# Fitting an antibody to the C-terminal end of a GrpB family protein

A site that mixes aromatic rings with charged and polar groups poses a chemical problem: a binder must cover the rings while compensating for any polar group it strips of water. The target here, a GrpB family protein from Bacilli, presents such a site near its C terminus. All structures and binding outcomes below are computed, not measured.

Target: MRYLELINYQDSWPTEFDKTAKEIKVIFGDTASRIHHIGSTSIPGMMAKPTIDVLIEVQDISYVDALNTKMEVAGYIPRGENGIEGRRFFIKEEQQKRTHHVHVFQSGSDEINKHLAFRDYLIAFPNEAARYKQFKKDYIKGSSQDVAVYQQSKHNLVSELTENALKWRKSNE

Starting antibody Fv: VH: QVQLVQSGAEVRKPGASVKVSCKASGDSKRRQFLSWVRQAPGQGLEWMGSIFTPNNAAAYAQKFQGRVTITADESTSTAYMELSSLRSEDTAIYYCARVRARSLAFESWGKGTLVTVSS VL: DIQMTQSPSTLSASIGDRVTITCRASEGISNNLAWYQQKPGKAPKLLIYKGSDLHSGAPSRFSGSGSGTDFTLTISSLQPDDFATYYCQQGYIGSLTFGGGTKLEIK

Co-folded model of the target and the binder:
């Protein structure tokens, strides 16, 4: 996609996640121990690409590949690890637009912690969420729509926020 | 464990401000996420805001937005809550409490600071 | 903000009774609920977190149940030390809210 699509928070995103989570629970059954709404669409008031990010926690990642056919029947395209070792990744598209990302990790994966901490931290601290939202607003207003520059700038900020989130999540434990 | 020692009772007139302190001791990781909760005489508990002390990230209850400021000084291990534009209804005991990030439950509480607002 | 509604506001009971106190959230909070006990002149004490997890040091006669919007604190056999006020609190979103409290009195 040549241009980044960012939209204001949609009150429908939690409902869209709930529908997806129910569908996934039918497919995964006892394989799924927890199903989480993650990413920017899980943070009230956050601007996001209109792509619902779902994280599925499983006890044994090796059982997930057997579910690929059932996921395909539900409209999800299996992508294997897709660049992150130990992940199973699925995408769903409608009218050539990405609508869903499904991330599957084995319990104990650091990736689960990172995603949950990021979400929970930005929900807990609106001023930190505002830093991320302001970055997105500033990018939309900029004269450059260079996706590579956007992705690098986003990576640095998200890394900082994730580091803060992980430190916070371990606090008082 | 973590001990929370709060500043002493305060008396203020309507329209003034008050700043209450909460000094934490113990494990540094265990004292980094704190909240302020108040309780008016004969009333229930009311969350005012929270702070993550390493970077001073703070969150506030909507009711107090604009009147409350929560800060921390890492060098003294002390958090502060300042409430401005005081009214008689702000008469309450103000507690600081240690919060567990994973549950957002208030695990350890200070003894409270009585703030009385009267003319 | 998520409103937390406790019932009853006051409850009279006798030593040895099984007591239940309810808490309802205005929207789903999964299992993100805590229960506190508070005695006059004292700070609250955490009893239950995450809906059903017993806090270290809380007596085993206390239990919590529920998920979503409806939660219950149960005292299996009421003891003299249990006459106090009980509060629920949601920990689902960063704007934390308490229920109005339930005062448990000796009958």
């Amino acid at each position: 996609m040549r241009y980044l699509e960012l939209i204001n928070y949609q009150d429908s995103w939690p409902t869209e996640f709930d529908k997806t989570a129910k569908e996934i629970k039918v497919i995964f059954g006892d394989t799924a121990s927890r199903i989480h709404h993650i990413g920017s669409t899980s943070i009230p008031g956050m601007m996001a690409k209109p792509t619902i990010d779902v994280l599925i926690e499983v006890q044994d990642i090796s059982y997930v590949d057997a579910l690929n056919t059932k996921m395909e029947v539900a409209g999800y395209i299996p992508r294997g690890e897709n660049g992150i070792e130990g992940r199973r990744f699925f995408i769903k598209e409608e009218q050539q637009k990405r609508t869903h990302h499904v991330h599957v990790f084995q319990s104990g994966s650091d990736e689960i912690n990172k995603h949950l901490a990021f979400r929970d931290y930005l929900i807990a601290f609106p001023n930190e969420a505002a830093r991320y939202k302001q970055f997105k607003k500033d990018y939309i207003k900029g004269s450059s729509q260079d996706v590579a520059v956007y992705q690098q700038s986003k990576h640095n900020l998200v890394s900082e926020l994730t580091e803060n989130a992980l430190k916070w999540r371990k606090s008082n434990e | 464990q973590v001990q929370l020692v709060q500043s002493g009772a305060e008396v203020r007139k309507p329209g003034a401000s008050v700043k209450v302190s909460c000094k934490a001791s113990g494990d540094s990781k265990r004292r980094q996420f704190l909240s302020w909760v108040r309780q008016a005489p004969g009333q229930g508990l009311e969350w005012m805001g929270s702070i993550f002390t390493p970077n001073n990230a703070a969150a506030y209850a909507q009711k107090f937005q604009g009147r409350v400021t929560i800060t921390a000084d890492e060098s003294t291990s002390t958090a502060y809550m300042e409430l401005s534009s005081l009214r008689s209804e702000d008469t309450a005991i103000y507690y600081c409490a240690r919060v567990r990030a994973r549950s957002l439950a208030f695990e350890s509480w200070g003894k409270g600071t009585l703030v009385t607002v009267s003319s | 903000d998520i409103q937390m509604t406790q019932s009853p506001s006051t409850l009279s009971a006798s030593i040895g009774d099984r007591v239940t106190i309810t808490c309802r959230a205005s929207e789903g909070i999964s299992n993100n609920l805590a229960w506190y006990q508070q005695k006059p002149g004292k700070a609250p004490k955490l009893l239950i977190y995450k809906g059903s997890d017993l806090h270290s040091g809380a007596p085993s006669r206390f239990s919590g149940s529920g998920s979503g919007t409806d939660f219950t604190l149960t005292i299996s056999s009421l003891q003299p030390d249990d006459f106090a006020t009980y509060y629920c609190q949601q920990g689902y979103i960063g704007s934390l809210t308490f229920g109005g409290g339930t005062k448990l009195e000796i009958k």

Numbering is sequential along each chain. Antibody residues are marked heavy or light, and unmarked residues belong to the target. Initially, heavy Phe33 and heavy Phe52 lie against Phe125 and Trp168, while the third heavy-chain binding loop, CDR3, reaches Arg169, Asn172 and Glu173.

## The CDR1 loops and the heavy-chain loop tips

Round 1 changes light Asn32, which has no stable target contact, to Tyr. In this variant, the predicted interaction is greatly weakened. No reliable bound arrangement emerges, so contacts cannot explain the loss. The starting design stays.

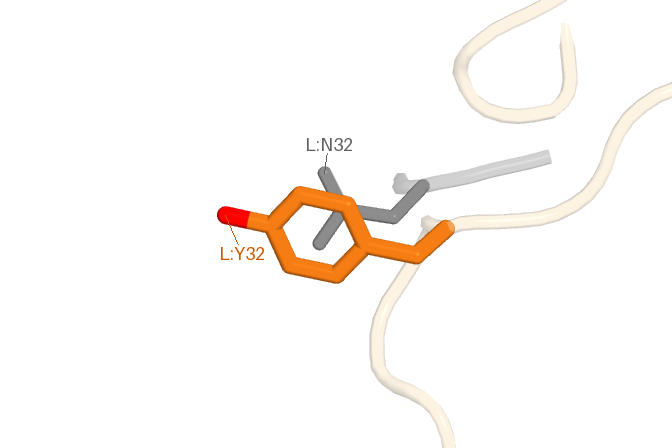
Light Asn32 to Tyr, with the old side chain gray and the new one orange; target residues, blue in close-ups, are too distant to appear. Throughout, dashed lines are the polar contacts of just the one model drawn; the text goes by what most predictions agree on, which may be fewer bonds.

Round 2 combines heavy Lys29 to Pro, heavy Ala57 to Val and heavy Ala101 to Ser. The lysine grazes Ser171 and Asn172, heavy Ala57 rests on Phe125 and Glu128, and heavy Ala101 on Trp168 and Arg169. Under these mutations, modelled affinity moves sharply downward. The antibody cannot be placed with confidence, no single mutation can be blamed, and the set is dropped.

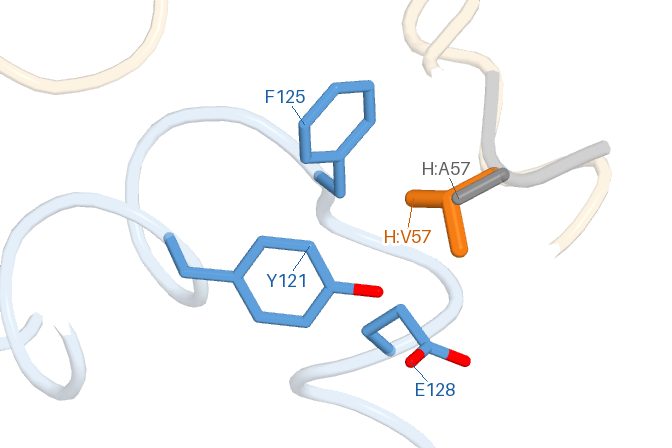
Heavy Ala57 to Val, overlaid on the earlier pose beside Tyr121, Phe125 and Glu128.

Round 3 changes heavy Pro54 to Gly, heavy Ala101 to Ser and light Ser30 to Tyr. The proline touches Lys167, the alanine touches Trp168 and Arg169, and light Ser30 has no regular partner. Binding is expected to rise, and all three are carried forward. Heavy Ser101 retains the packing and adds hydrogen bonds to Trp168 and Ser171. Heavy Gly54 loses its contact, while light Tyr30 brushes Asp18. A small hydroxyl may suit the exposed polar groups at a helix end, although its contribution is not isolated.

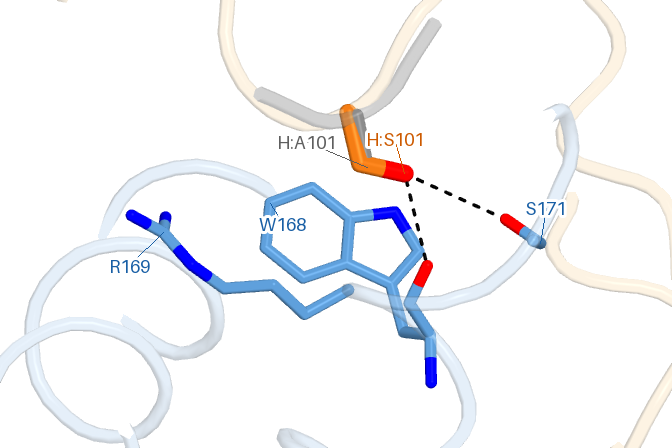
Heavy Ala101 to Ser, with Trp168, Arg169 and Ser171.

Round 4 changes heavy Lys29, now hydrogen-bonded to the backbone of Glu173, to Val. The variant is expected to fall far short of the best design so far and is discarded. Valine makes no lasting contact, probably because it lacks lysine's reach and donor group.

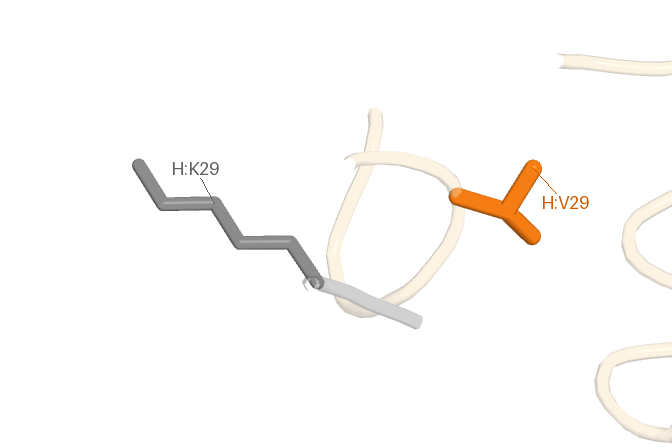
Heavy Lys29 to Val, with the old binder overlaid on the new pose and no target residue near enough to draw.

## Heavy CDR3 and its neighboring loops

Round 5 changes heavy Glu107, in glancing contact with Asn172, to Tyr. The computed effect is favorable for binding, and the mutation is kept. Tyrosine also only grazes Asn172. Meanwhile, heavy Ser101 loses its Arg169 packing and Ser171 hydrogen bond, and heavy Arg102 loses its salt bridge to Glu173. These contacts do not explain the gain, though removing negative charge near the acidic terminus might help.

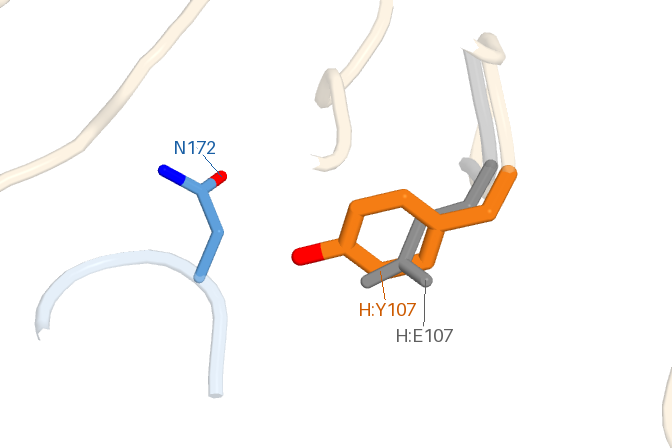
Heavy Glu107 to Tyr, beside Asn172.

Round 6 changes heavy Ala57 to Val, heavy Arg100 to Asn and heavy Ser103 to Thr. The alanine rests on Phe125, the arginine skims Asn172, and the serine has no steady partner. The modelled interaction is weakened, so none is retained. Heavy Val57 touches Glu128 as well as Phe125, while contacts at the other two positions are unchanged. Valine has now appeared here in two weaker variants, suggesting crowding without proving it.

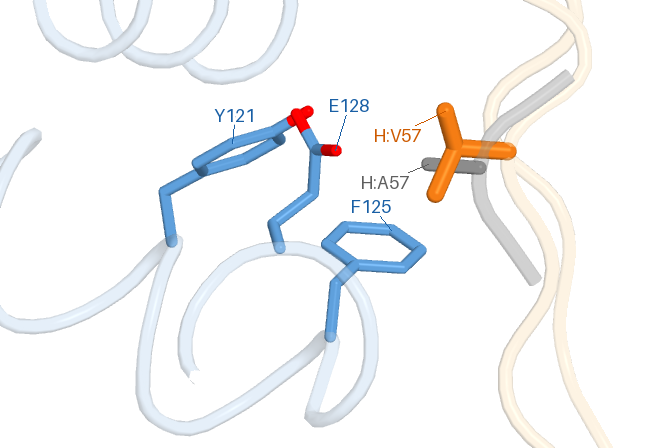
Heavy Ala57 to Val, with Tyr121, Phe125 and Glu128.

Round 7 changes heavy Ser28 to Val, heavy Arg31 to Ser and heavy Arg100 to Asn. The first has no stable contact, the second sits near the similarly charged Lys167, and the third skims Asn172. Predicted affinity moves upward, giving a new best design so far. Heavy Ser31 lightly touches Lys167 and Ser171, and the other two positions gain nothing. Heavy Glu74, in the framework, forms a salt bridge with Lys167, and the heavy Ser101 backbone bonds to Asn172. Relief of charge repulsion is a plausible reason, though untested alone.

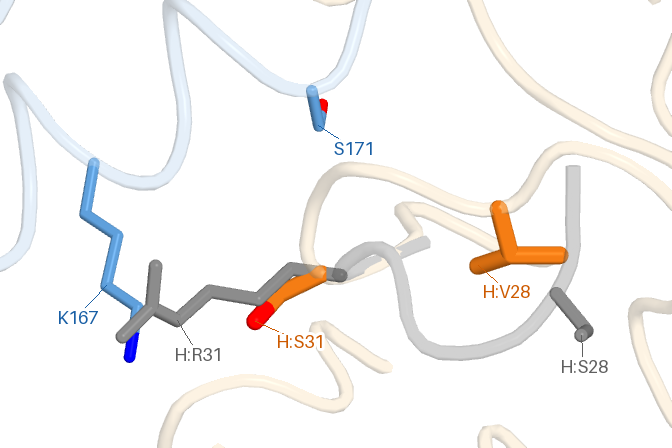
Heavy Arg31 to Ser and heavy Ser28 to Val, with Lys167 and Ser171.

Round 8 changes heavy Asn55, the CDR2 hydrogen-bond partner of Tyr121, to Leu. The model expects binding to fall, so asparagine stays. Leucine lies against Asn164 instead, the Lys167 salt bridge disappears, and the bonds around Asn172 rearrange. The likely cost is that leucine, although similar in size, cannot replace the amide's hydrogen bond.

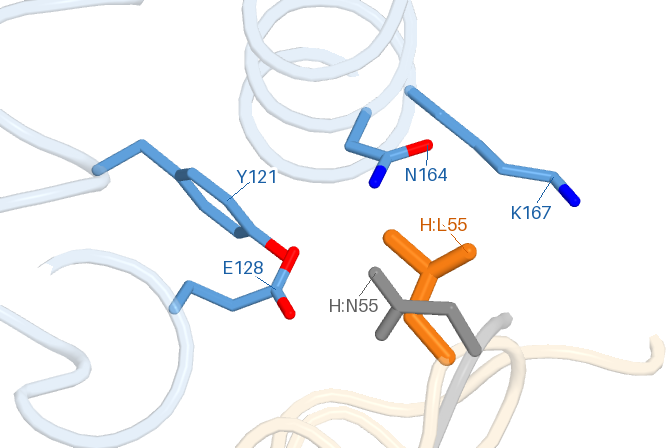
Heavy Asn55 to Leu, with Tyr121, Glu128, Asn164 and Lys167.

## Light CDR3 and the target's tail

Round 9 changes light Gly91 to Leu and light Leu96 to Lys, both at positions without steady target contact. The variant is expected to surpass the best design so far, and it takes that place. Neither new residue engages the target. However, heavy Ser31 and heavy Phe33 gain backbone hydrogen bonds to Asn172, and heavy Gln32 settles against it, while heavy Ser101 gives up its bonds there. The pair may act indirectly by shifting the heavy-chain loops.

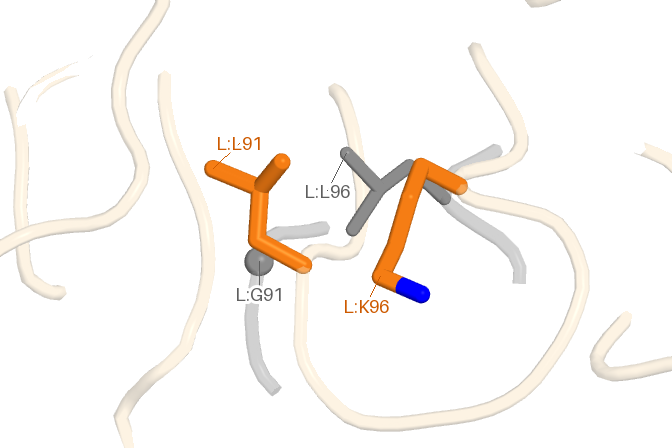
Light Gly91 to Leu and light Leu96 to Lys, with no target residue close enough to show.

Round 10 changes heavy Ser31 to Lys, heavy Ser101 to Gln and light Tyr92 to Ile. Heavy Ser31 shares a backbone hydrogen bond with Asn172, heavy Ser101 touches and bonds to Trp168 and Arg169, and the tyrosine grazes Pro44 and Ile123. The predicted effect is strongly unfavorable, and the set is rejected. Heavy Lys31 trades its bond for contact with Ser171. Heavy Gln101 bonds to Ser171 but loses the bonds to Trp168 and Arg169, and light Ile92 presses on Pro44 and Ile123. The Lys167 salt bridge also breaks. Restored positive charge and glutamine's length could both contribute.

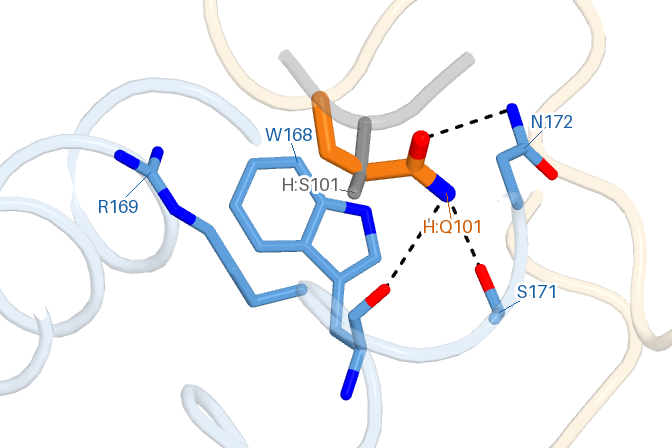
Heavy Ser101 to Gln, with Trp168, Arg169, Ser171 and Asn172.

## The aromatic patch and its rim

Round 11 changes heavy Ser31 to Thr, heavy Phe52 to Ile and heavy Tyr107 to Asn. The serine and tyrosine now both hydrogen-bond to Asn172, while the phenylalanine spans Phe125, Lys167, Trp168 and Ser171. The computed interaction is much weaker, and the variant is dropped. No dependable pose remains to inspect. Losing the broad aromatic face is a reasonable suspect, but the other mutations may share the cost.

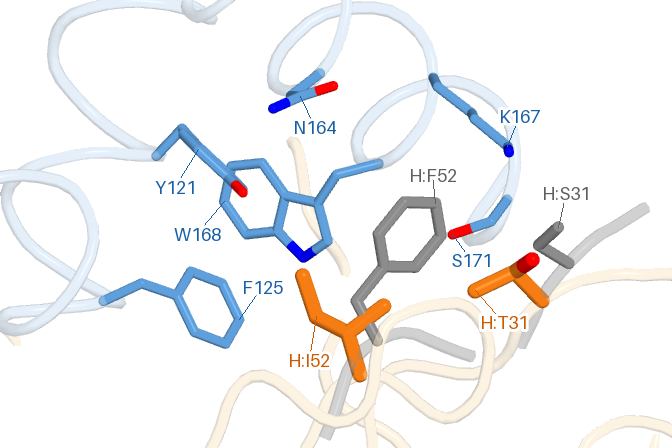
Heavy Phe52 to Ile and heavy Ser31 to Thr, near Phe125, Lys167, Trp168 and Ser171.

Round 12 returns heavy Ser101 to Ala and changes light Asn31 to Asp. The serine bonds to the backbone of Trp168 and Arg169, while the asparagine has no steady partner. Predicted affinity hardly moves, and the best design so far stands. Alanine keeps the packing without the hydrogen bonds, aspartate finds no partner, and Lys167 loses its links to heavy Gly54 and heavy Glu74. Small size may therefore matter more than the hydroxyl at heavy position 101, unless the light-chain mutation compensates.

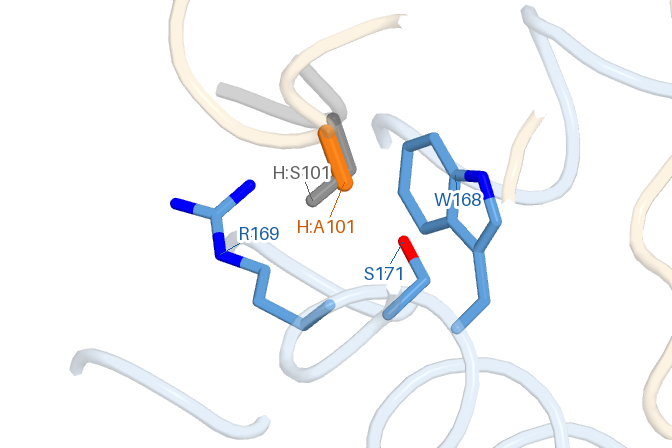
Heavy Ser101 to Ala, with Trp168, Arg169 and Ser171.

Round 13 changes heavy Ile51 to Phe, heavy Arg98 to Tyr and light Tyr92 to Trp. The isoleucine brushes Phe125, the arginine lies against Asn172 and bonds to its backbone, and light Tyr92 grazes Pro44 and Ile123. Binding is expected to fall steeply, so the set is discarded. Both heavy positions lose contact, and heavy CDR1 loses contacts with Asn172 and Glu173. Light Trp92 meets a different patch, at Asp65, Asn68 and Gly80, suggesting that the new rings together displace the antibody.

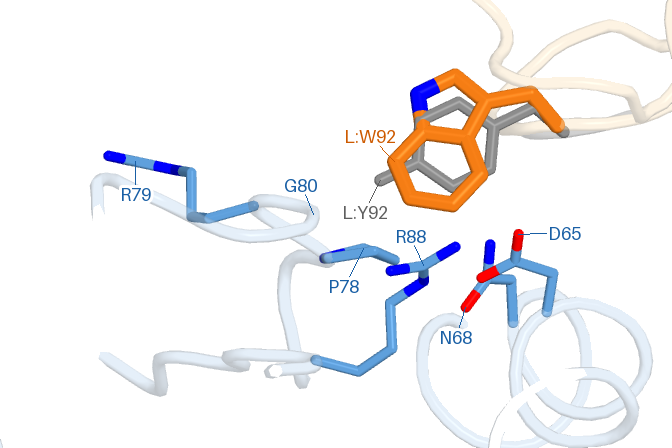
Light Tyr92 to Trp, with the old binder overlaid on the new pose near Asp65, Asn68 and Gly80.

Round 14 changes heavy Phe33 to Val and heavy Asn55 to Tyr. The phenylalanine covers Phe125 and Trp168 and bonds through its backbone to Asn172, while the asparagine bonds to Tyr121. The variant is predicted to fall well short of the best design so far and is not kept. Valine still touches both rings, but tyrosine moves to Asn164, and both hydrogen bonds vanish. The echo of round 8 supports a role for the Tyr121 bond, and reduced aromatic packing may add to the loss.

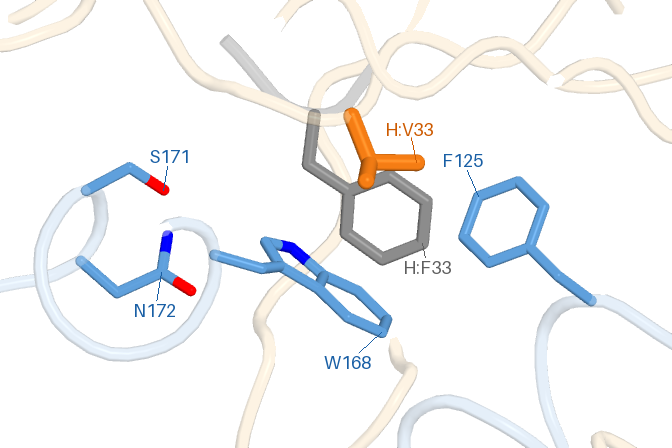
Heavy Phe33 to Val, with Phe125, Trp168, Ser171 and Asn172.

## The whole interface

The best design overall comes from round 9 and also carries the mutations of rounds 3, 5 and 7. It is predicted to bind far better than the starting antibody, with a confidently modelled interface.

Final design: VH: QVQLVQSGAEVRKPGASVKVSCKASGDVKRSQFLSWVRQAPGQGLEWMGSIFTGNNAAAYAQKFQGRVTITADESTSTAYMELSSLRSEDTAIYYCARVNSRSLAFYSWGKGTLVTVSS VL: DIQMTQSPSTLSASIGDRVTITCRASEGIYNNLAWYQQKPGKAPKLLIYKGSDLHSGAPSRFSGSGSGTDFTLTISSLQPDDFATYYCQQLYIGSKTFGGGTKLEIK

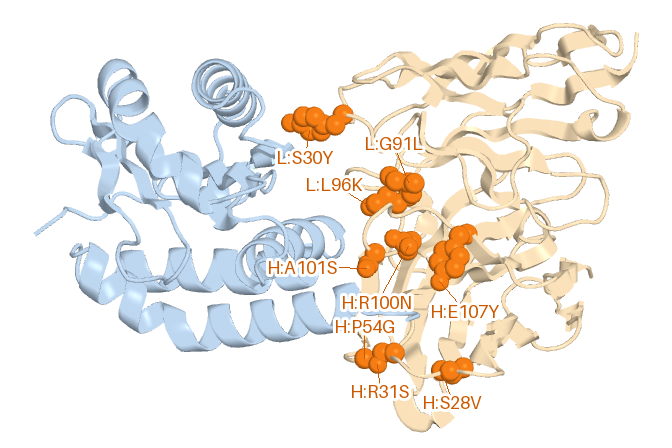
The final complex, with the target pale blue, the binder pale orange and side chains that differ from the start as orange spheres.

The predictions favor aromatic side chains at heavy positions 33 and 52 over Phe125 and Trp168, asparagine at heavy 55 for Tyr121, and a small serine or alanine at heavy 101 against Trp168 and Arg169. They favor surrounding Asn172 with hydrogen bonds from the heavy CDR1 backbone, heavy Arg98 and heavy Tyr107, and placing a small neutral residue at heavy 31 near Lys167. Heavy Lys29 and the pair of light Leu91 and light Lys96 are also favored, despite lacking steady contacts in the final model.

Single mutations argue against valine at heavy 29, leucine at heavy 55 and tyrosine at light 32. Combined mutations suggest, less firmly, avoiding positive charge at heavy 31, extra bulk at heavy 57 or 101, and the loss of either central phenylalanine.